Fitting an antibody to a DUF302 domain

A phenylalanine on one of the target's helices meets a cluster of side chains from the starting antibody Fv. The target is a DUF302 domain-containing protein from unclassified candidate division Zixibacteria. All structures and outcomes here are computed predictions, and none is a measurement.

Target: MQDLSYRLESTKSFDEISRLLEKTSPERGFRVLAIHDTKATLAEKGFQIEPLKIFEVCNAGFAFKALGKNVDVSLFMPCKIVVRAEKGKTVMTLARPLMISAMLPGFGLEELAGEVEKQLIGIMNEIK

Starting design: VH: QVQLLESGAVLARPGTSVKISCKASGFTSTSPANHWVKQRPGQGLEWIGGNISTIGLVMYDPKFQGRVTITADTSTSTVFMELSSLRSEDTAVYYCARLGKVTMDYWGQGTLVTVSS VL: DIQMTQSPSSLSASVGDRVTITCKASQDINGTLSWYQQKPEKAPKSLIYYADKLQDGVPSRFSGSGSGTDYTLTISSLQPEDFATYYCLQDLDFPLTFGGGTKVEIK

Folding the sequences together gives this model.
């Protein structure tokens, strides 16, 4: 496991995981702010890749607290979950919120970032 | 270490306005998050609203929307709450509080507002 | 809005008793809950954050538990200084909402 990301695999299809992430995230308090379909975007320029989407998710309560500690956390928000197809399986990769506290040390972000990471990993485990 | 000092008790008439101050001492936060909390005599705690003055963020509980205004003077480390069109149910202690590690860890001493004719 | 239902509204107990206080959220708050203690004529003091994490300087007789919609504050052995009113707070979503409070009286 890389220090900057958290990875989960699923035997569910790319489309099913994408649908579940979009449905489940708001049920757990994380609004889906944007979905970037990277395959579709690259196809506009003639490039072909396997299915890949970037989900931007945000919780207002956690965002308020993070901004109240250091406004520069906005460089790393909203949180991102990448969903991609990989030979017979679907992979979800979370950009770890705990890396924000490592990038901005001394602002007391560790407990907040850890709780956000725990909750996002919980969503990922629920849908995998 | 943050300490919060609120302005003194207020006796006000119905229909008027009151403005309460909350001065922070201690420092080093670049984006302090502040909250205001109401407590009527003998009753529980009620969130009024909050702000992050350095980015102009202000939010209110809908129950207070339109009657409460939260402002700040960052040069004096002071946050204000103004409540207008006062009525008897506004008689309460008003606390300012600030975000600490993950919740409201720092509280002012409370400001008693008494509304009577 | 997320409603927080706290029970009981009051209780009486003896020094040394185990005391439990509950909060129920109207929807899943995913452990995003804090507990506060308030003594008469004083500002609230934070005790527990994220449902089960003890605030610095708070005695270990206090503990929190729960998930989803159901949360509990426990005082394992009640002390005379624990006479106070206790409140839960959810801060998963705005507006922030407190429970109605539980007044703990020492017999």
């Amino acid at each position: 496991m890389q220090d900057l990301s958290y990875r989960l695999e699923s035997t569910k299809s790319f489309d099913e995981i994408s649908r579940l992430l979009e449905k489940t995230s708001p049920e757990r308090g994380f609004r889906v702010l944007a979905i970037h379909d990277t395959k579709a975007t690259l196809a506009e320029k003639g490039f072909q890749i396997e299915p890949l989407k970037i989900f931007e998710v945000c919780n207002a309560g956690f965002a308020f607290k993070a901004l109240g500690k250091n406004v520069d956390v906005s460089l790393f928000m909203p949180c991102k979950i990448v969903v991609r197809a990989e030979k017979g399986k679907t992979v979800m990769t979370l950009a770890r919120p705990l890396m924000i506290s490592a990038m901005l040390p001394g602002f007391g972000l560790e407990e907040l970032a850890g709780e956000v990471e725990k909750q996002l990993i919980g969503i990922m485990n629920e849908i995998k | 270490q943050v300490q919060l000092l609120e302005s003194g008790a207020v006796l006000a008439r119905p229909g008027t306005s009151v403005k309460i101050s909350c001065k922070a001492s201690g420092f080093t936060s670049t984006s302090p998050a502040n909250h205001w909390v109401k407590q009527r005599p003998g009753q529980g705690l009620e969130w009024i609203g909050g702000n992050i003055s350095t980015i102009g963020l202000v939010m209110y509980d809908p129950k207070f929307q339109g009657r409460v205004t939260i402002t700040a003077d960052t040069s004096t480390s002071t946050v204000f709450m103004e409540l207008s069109s006062l009525r008897s149910e506004d008689t309460a202690v008003y606390y300012c509080a600030r975000l600490g590690k993950v919740t409201m860890d720092y509280w002012g001493q409370g400001t008693l507002v008494t509304v009577s004719s | 809005d997320i409603q927080m239902t706290q029970s009981p509204s009051s209780l009486s107990a003896s020094v040394g008793d185990r005391v439990t206080i509950t909060c129920k959220a109207s929807q899943d708050i995913n452990g995003t809950l804090s507990w506060y203690q308030q003594k008469p004529e004083k500002a609230p003091k934070s005790l527990i954050y994220y449902a089960d994490k003890l605030q610095d300087g708070v005695p270990s007789r206090f503990s929190g538990s729960g998930s989803g919609t159901d949360y509990t504050l426990t005082i394992s052995s009640l002390q005379p200084e624990d006479f106070a009113t206790y409140y839960c707070l959810q801060d998963l979503d705005f507006p922030l909402t407190f429970g109605g409070g539980t007044k703990v009286e020492i017999k």

Antibody residues are marked heavy or light and numbered sequentially along each chain; unmarked residues are the target's. The phenylalanine is F64. Each round is compared with the working design, the best so far.

What do heavy I52A and light D91Y do? They are predicted to destabilize the complex greatly, and no reliable pose emerges. Heavy I52 in CDR-H2 lies against F64, L67 and G68, while light D91 in CDR-L3 forms a salt bridge with K65. Alanine has less reach and tyrosine no charge, so either could be responsible.

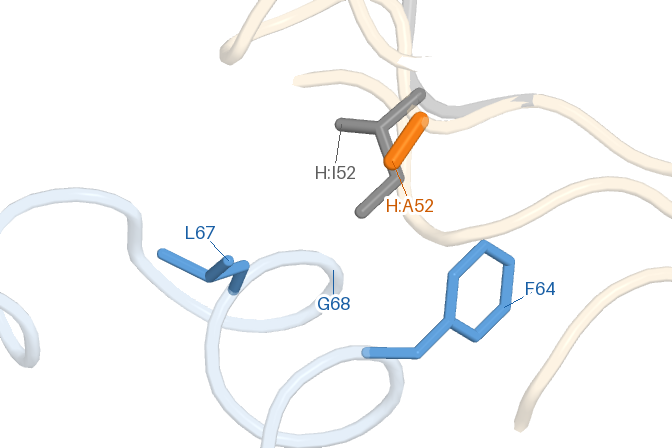
Heavy I52A, overlaid on the earlier pose, near F64, L67 and G68, with the old side chain gray, the new orange and target residues blue. Each close-up shows one of several predicted models, with close polar atoms joined by dashes; only those that persist from model to model count as bonds in the text.

How do heavy V102Q and light D91N fare? They come out far behind, with placement uncertain. Heavy V102 in CDR-H3 touches E111 and hydrogen-bonds to K65 through its backbone. Asparagine keeps the shape of light D91 without its charge, again suggesting that K65 favors an acidic partner, though the glutamine may also hurt.

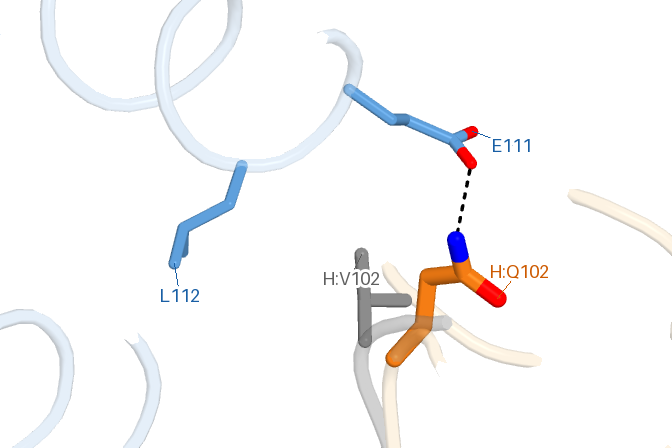
Heavy V102Q beside E111 and L112.

What about heavy I52S, I55W and K101Y? The prediction is much worse and gives no dependable pose. Serine shortens the side chain over F64, tryptophan adds bulk where heavy I55 meets L67 and V71, and tyrosine removes a positive charge beside E111.

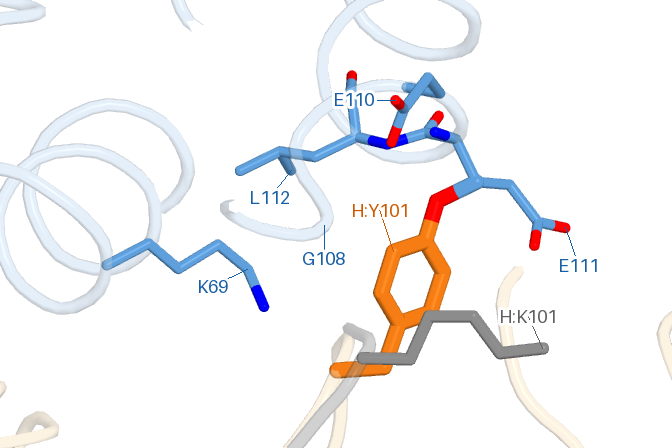
Heavy K101Y near K69, E111 and L112.

Where do heavy N34R and light Y50F lead? They come out ahead and enter the working design. Light F50 in CDR-L2 keeps the tyrosine's contacts with F62 and E115 and adds L112, so shedding the hydroxyl may suit this partly nonpolar patch. Heavy N34 only grazed F64, and the arginine has no persistent contact. Elsewhere, light D28 gains a salt bridge with R28. Neither substitution can be credited alone.

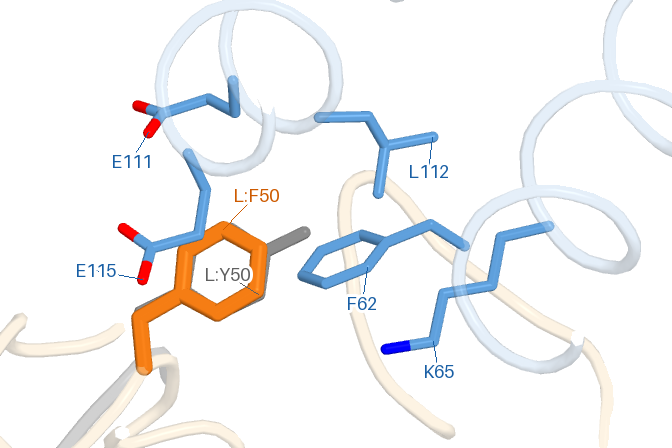
Light Y50F among F62, L112 and E115.

What follows from heavy S31G, L99M and G100I? A large destabilization is predicted. Heavy residue 31 loses only a faint touch on G68, heavy M99 still meets K65, and heavy I100 retains the backbone hydrogen bond to K69. The contacts do not explain the drop.

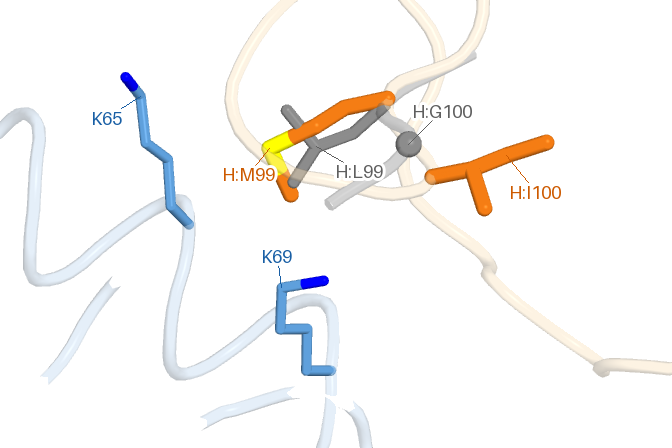
Heavy L99M and G100I beside K65 and K69.

How does the complex respond to heavy L99Y with light T32R and K53Y? It falls far behind, with no trustworthy pose. Light T32 in CDR-L1 rests on F62 and hydrogen-bonds to Q119, a space that arginine may overfill. Tyrosine also enlarges heavy L99 against K65, while light K53 was only brushing E111.

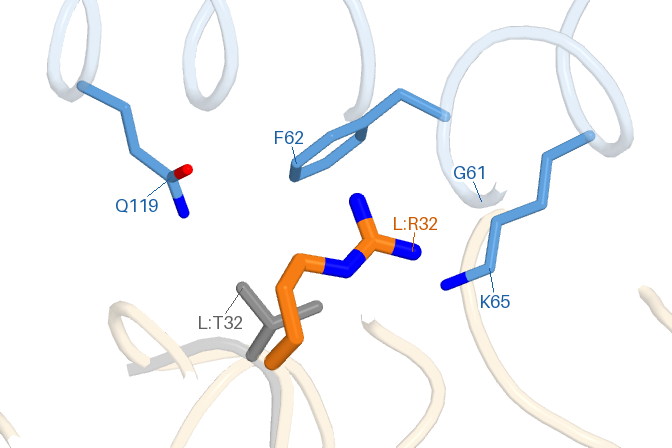
Light T32R, overlaid on the earlier pose, near F62, K65 and Q119.

What happens with heavy S31R plus light D28L and L92F? They are predicted to stabilize the complex, and all are kept. Light F92 in CDR-L3 preserves the backbone hydrogen bonds to N59 and G61 and extends its packing from G29 to R28, N59 and F62. Heavy R31 reaches F107. Light L28 gives up the salt bridge with R28, a loss that the broader packing may offset.

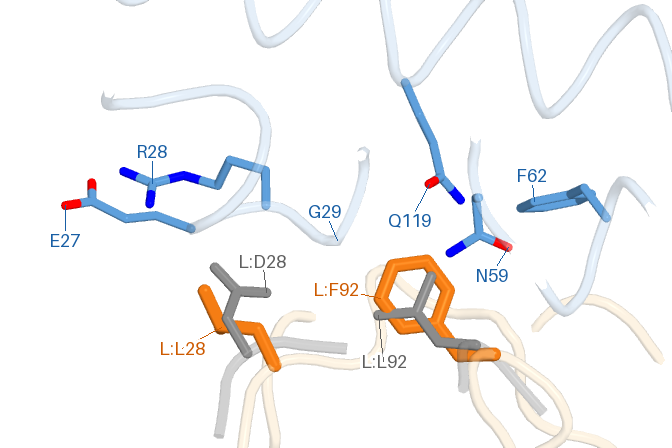
Light L92F and D28L near R28, G29, N59 and F62.

What is the effect of heavy H35M and I52Q? The pair ranks far lower. Both new side chains still touch F64, but heavy Q52 loses L67, and backbone hydrogen bonds from heavy K101 to K69 and light F92 to G61 disappear. A polar amide may be a poor match for this nonpolar surface.

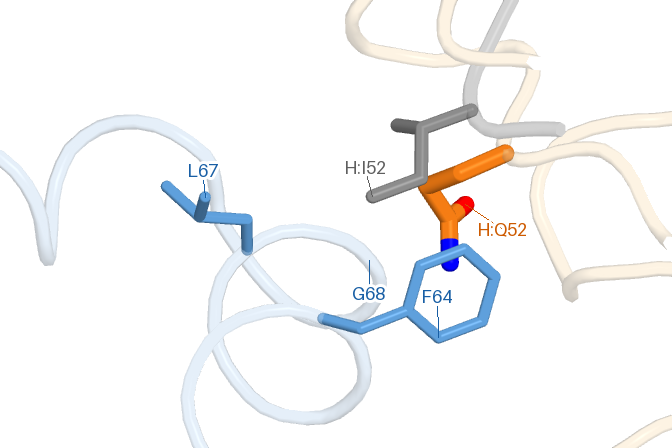
Heavy I52Q beside F64, L67 and G68.

How do heavy L99D and light F94M compare? They trail by a wide margin. Heavy D99 loses the leucine's packing on K65, despite offering an opposite charge. Light M94 in CDR-L3 keeps F64 but loses A60. The lysine's hydrocarbon stem may need nonpolar cover from the heavy chain.

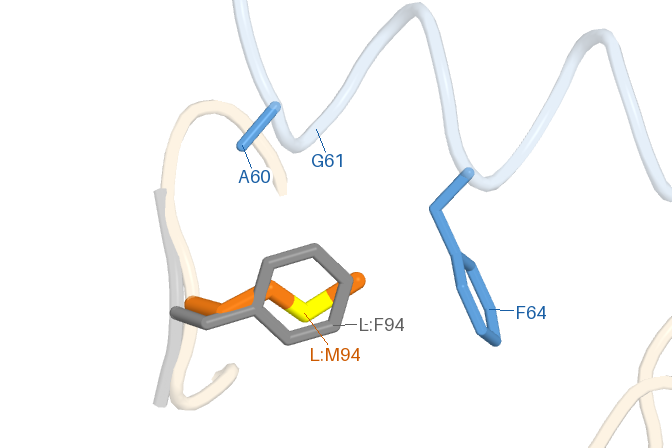
Light F94M near A60, G61 and F64.

And heavy L57D with light F94V? These come out ahead and join the working design. Heavy D57 no longer touches F64, and light V94 keeps F64 without A60. Meanwhile heavy W47 and M59 pack against F64, and heavy T54 reaches V71, so the substitutions may let neighbors settle closer. Losing A60 is evidently tolerable here, which casts more suspicion on heavy L99D in the previous round.

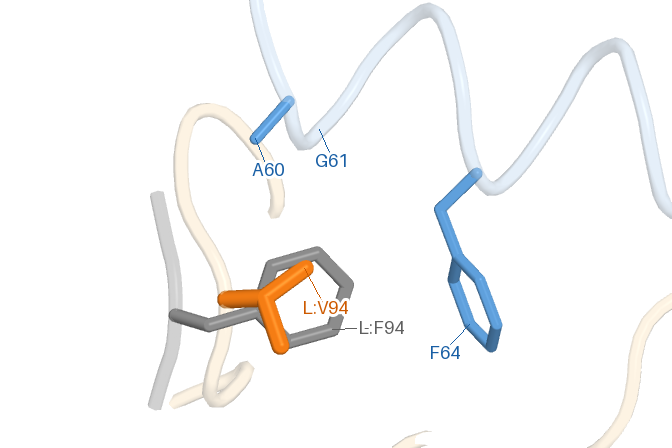
Light F94V near A60, G61 and F64.

What do heavy K101L and light Y49D bring? They are predicted to destabilize the complex severely, leaving its pose unresolved. Both original residues contact E111, and light Y49, in the framework, hydrogen-bonds to it. Removing a positive charge and adding a negative one probably disfavors that glutamate.

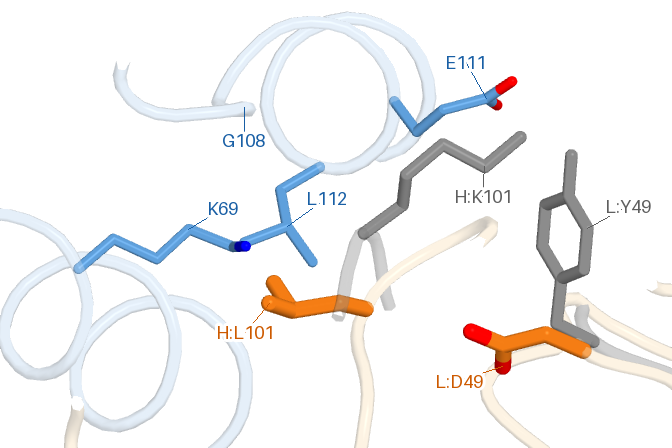
Heavy K101L and light Y49D, overlaid on the earlier pose, near K69, E111 and L112.

What comes of heavy I52K and light Y49T? The design drops far back and cannot be placed reliably. Lysine brings charge to the nonpolar F64 and L67, while threonine is probably too short to replace the tyrosine's bond to E111.

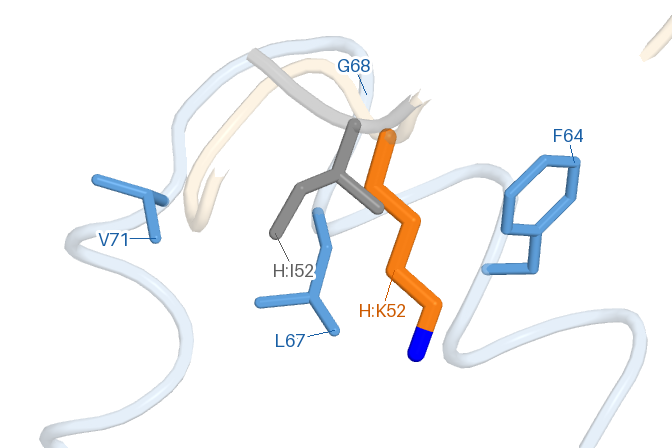
Heavy I52K, overlaid on the earlier pose, near F64, L67 and V71.

How do heavy G50I and M59S fare with light F50K? They finish far behind, without a credible pose. Isoleucine adds bulk where heavy G50 in CDR-H2 skims F64, and serine shortens another neighbor of that ring. Lysine could in principle pair with E115, but it removes the aromatic face against F62.

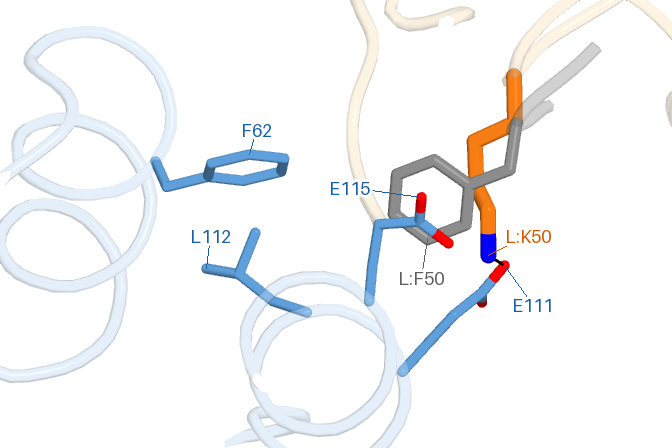
Light F50K near F62, E111 and E115.

What if heavy R31S and light F50Y restore two starting residues? A large destabilization is predicted. Heavy R31 now lies against K69 despite their like charges; serine trades that for a hydrogen bond to the G68 backbone. Light Y50 still meets F62 and E115, but light Y49 loses its hold on E111. That loss may matter, though its cause is not isolated.

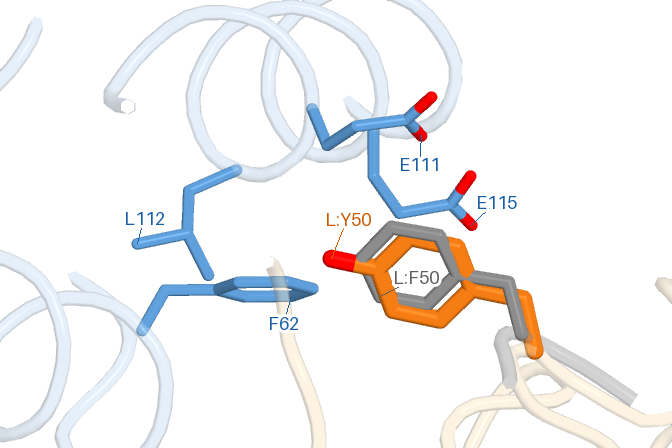
Light F50Y near F62, E111 and E115.

What results from heavy G50L and light D93E? They come out far behind. Heavy L50 packs on F64, but heavy W47 loses F64, heavy A33 loses G68 and heavy T54 loses V71. Light residue 93 gives up only glancing contact with A60 and G61. The leucine plausibly pushes its neighbors off the target.

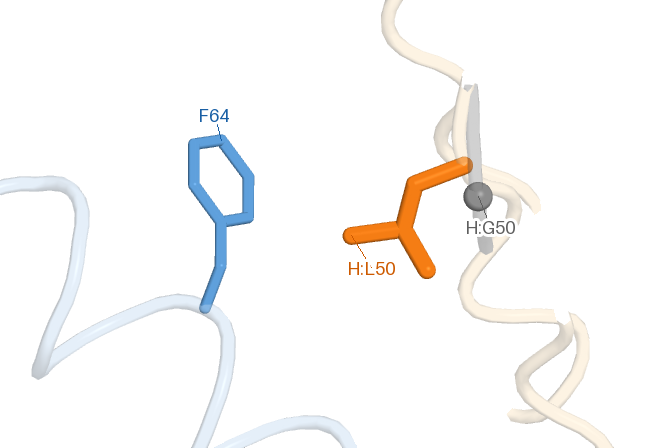
Heavy G50L beside F64.

Where do light T32D and F92Y leave the design? It ranks much lower, with no settled pose. Both original side chains touch F62, and light T32 hydrogen-bonds to Q119. A new charge and an extra hydroxyl may be costly to bury against that ring.

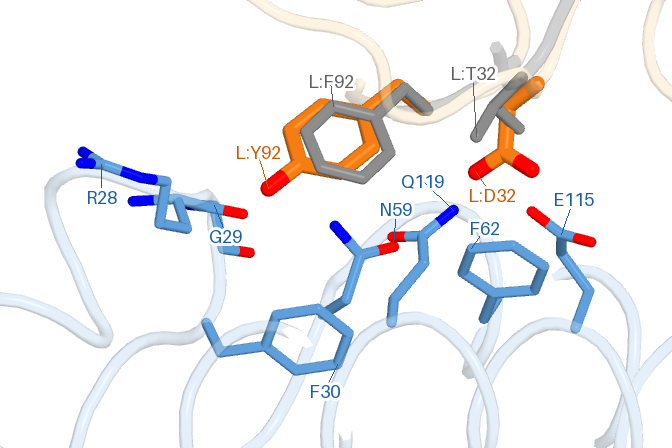
Light F92Y and T32D, overlaid on the earlier pose, near N59, F62 and Q119.

What do heavy G50K and M59V do? They are predicted to destabilize the complex sharply, and no convincing pose is found. Lysine puts bulk and charge where glycine left room beside F64, and valine may fall short of the ring that methionine reached.

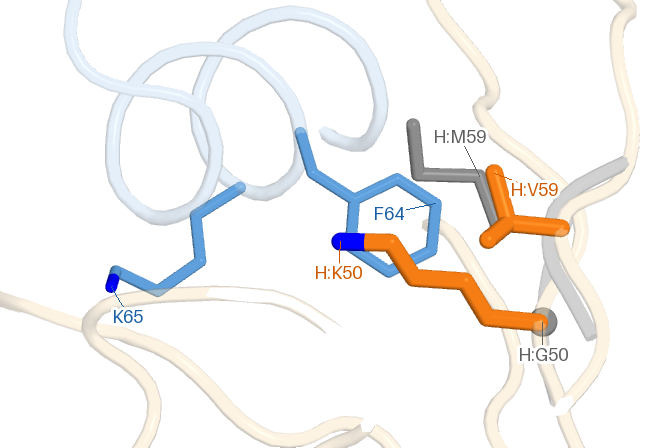
Heavy G50K and M59V, overlaid on the earlier pose, near F64 and K65.

The best design is the one from round ten, carrying heavy S31R, N34R and L57D with light D28L, Y50F, L92F and F94V. It comes out far ahead of the start, and its interface is predicted with confidence.

Final design: VH: QVQLLESGAVLARPGTSVKISCKASGFTSTRPARHWVKQRPGQGLEWIGGNISTIGDVMYDPKFQGRVTITADTSTSTVFMELSSLRSEDTAVYYCARLGKVTMDYWGQGTLVTVSS VL: DIQMTQSPSSLSASVGDRVTITCKASQLINGTLSWYQQKPEKAPKSLIYFADKLQDGVPSRFSGSGSGTDYTLTISSLQPEDFATYYCLQDFDVPLTFGGGTKVEIK

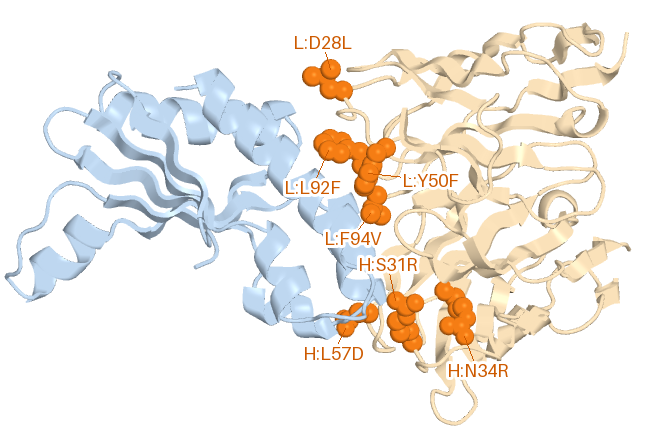
The final complex, with the target pale blue, the binder pale orange and side chains that differ from the start as orange spheres.

The predictions favor a largely nonpolar cradle for F64, made of heavy H35, W47, I52 and M59 and light V94, with heavy G50 leaving room. Around F62 they favor phenylalanines at light 50 and 92, plus the small, polar light T32, which joins light N30 in hydrogen-bonding to Q119. K65 appears to want both an acid, light D91, and nonpolar cover, heavy L99. E111 suits light Y49 and heavy K101, while the backbone of heavy G100 and K101 holds K69.

Because substitutions always came in groups, these preferences remain inferences. The predictions argue against bulk at heavy 50, small or polar residues at heavy 52, removing the charge at light 91, shortening light Y49, and adding charges or hydroxyls against F62.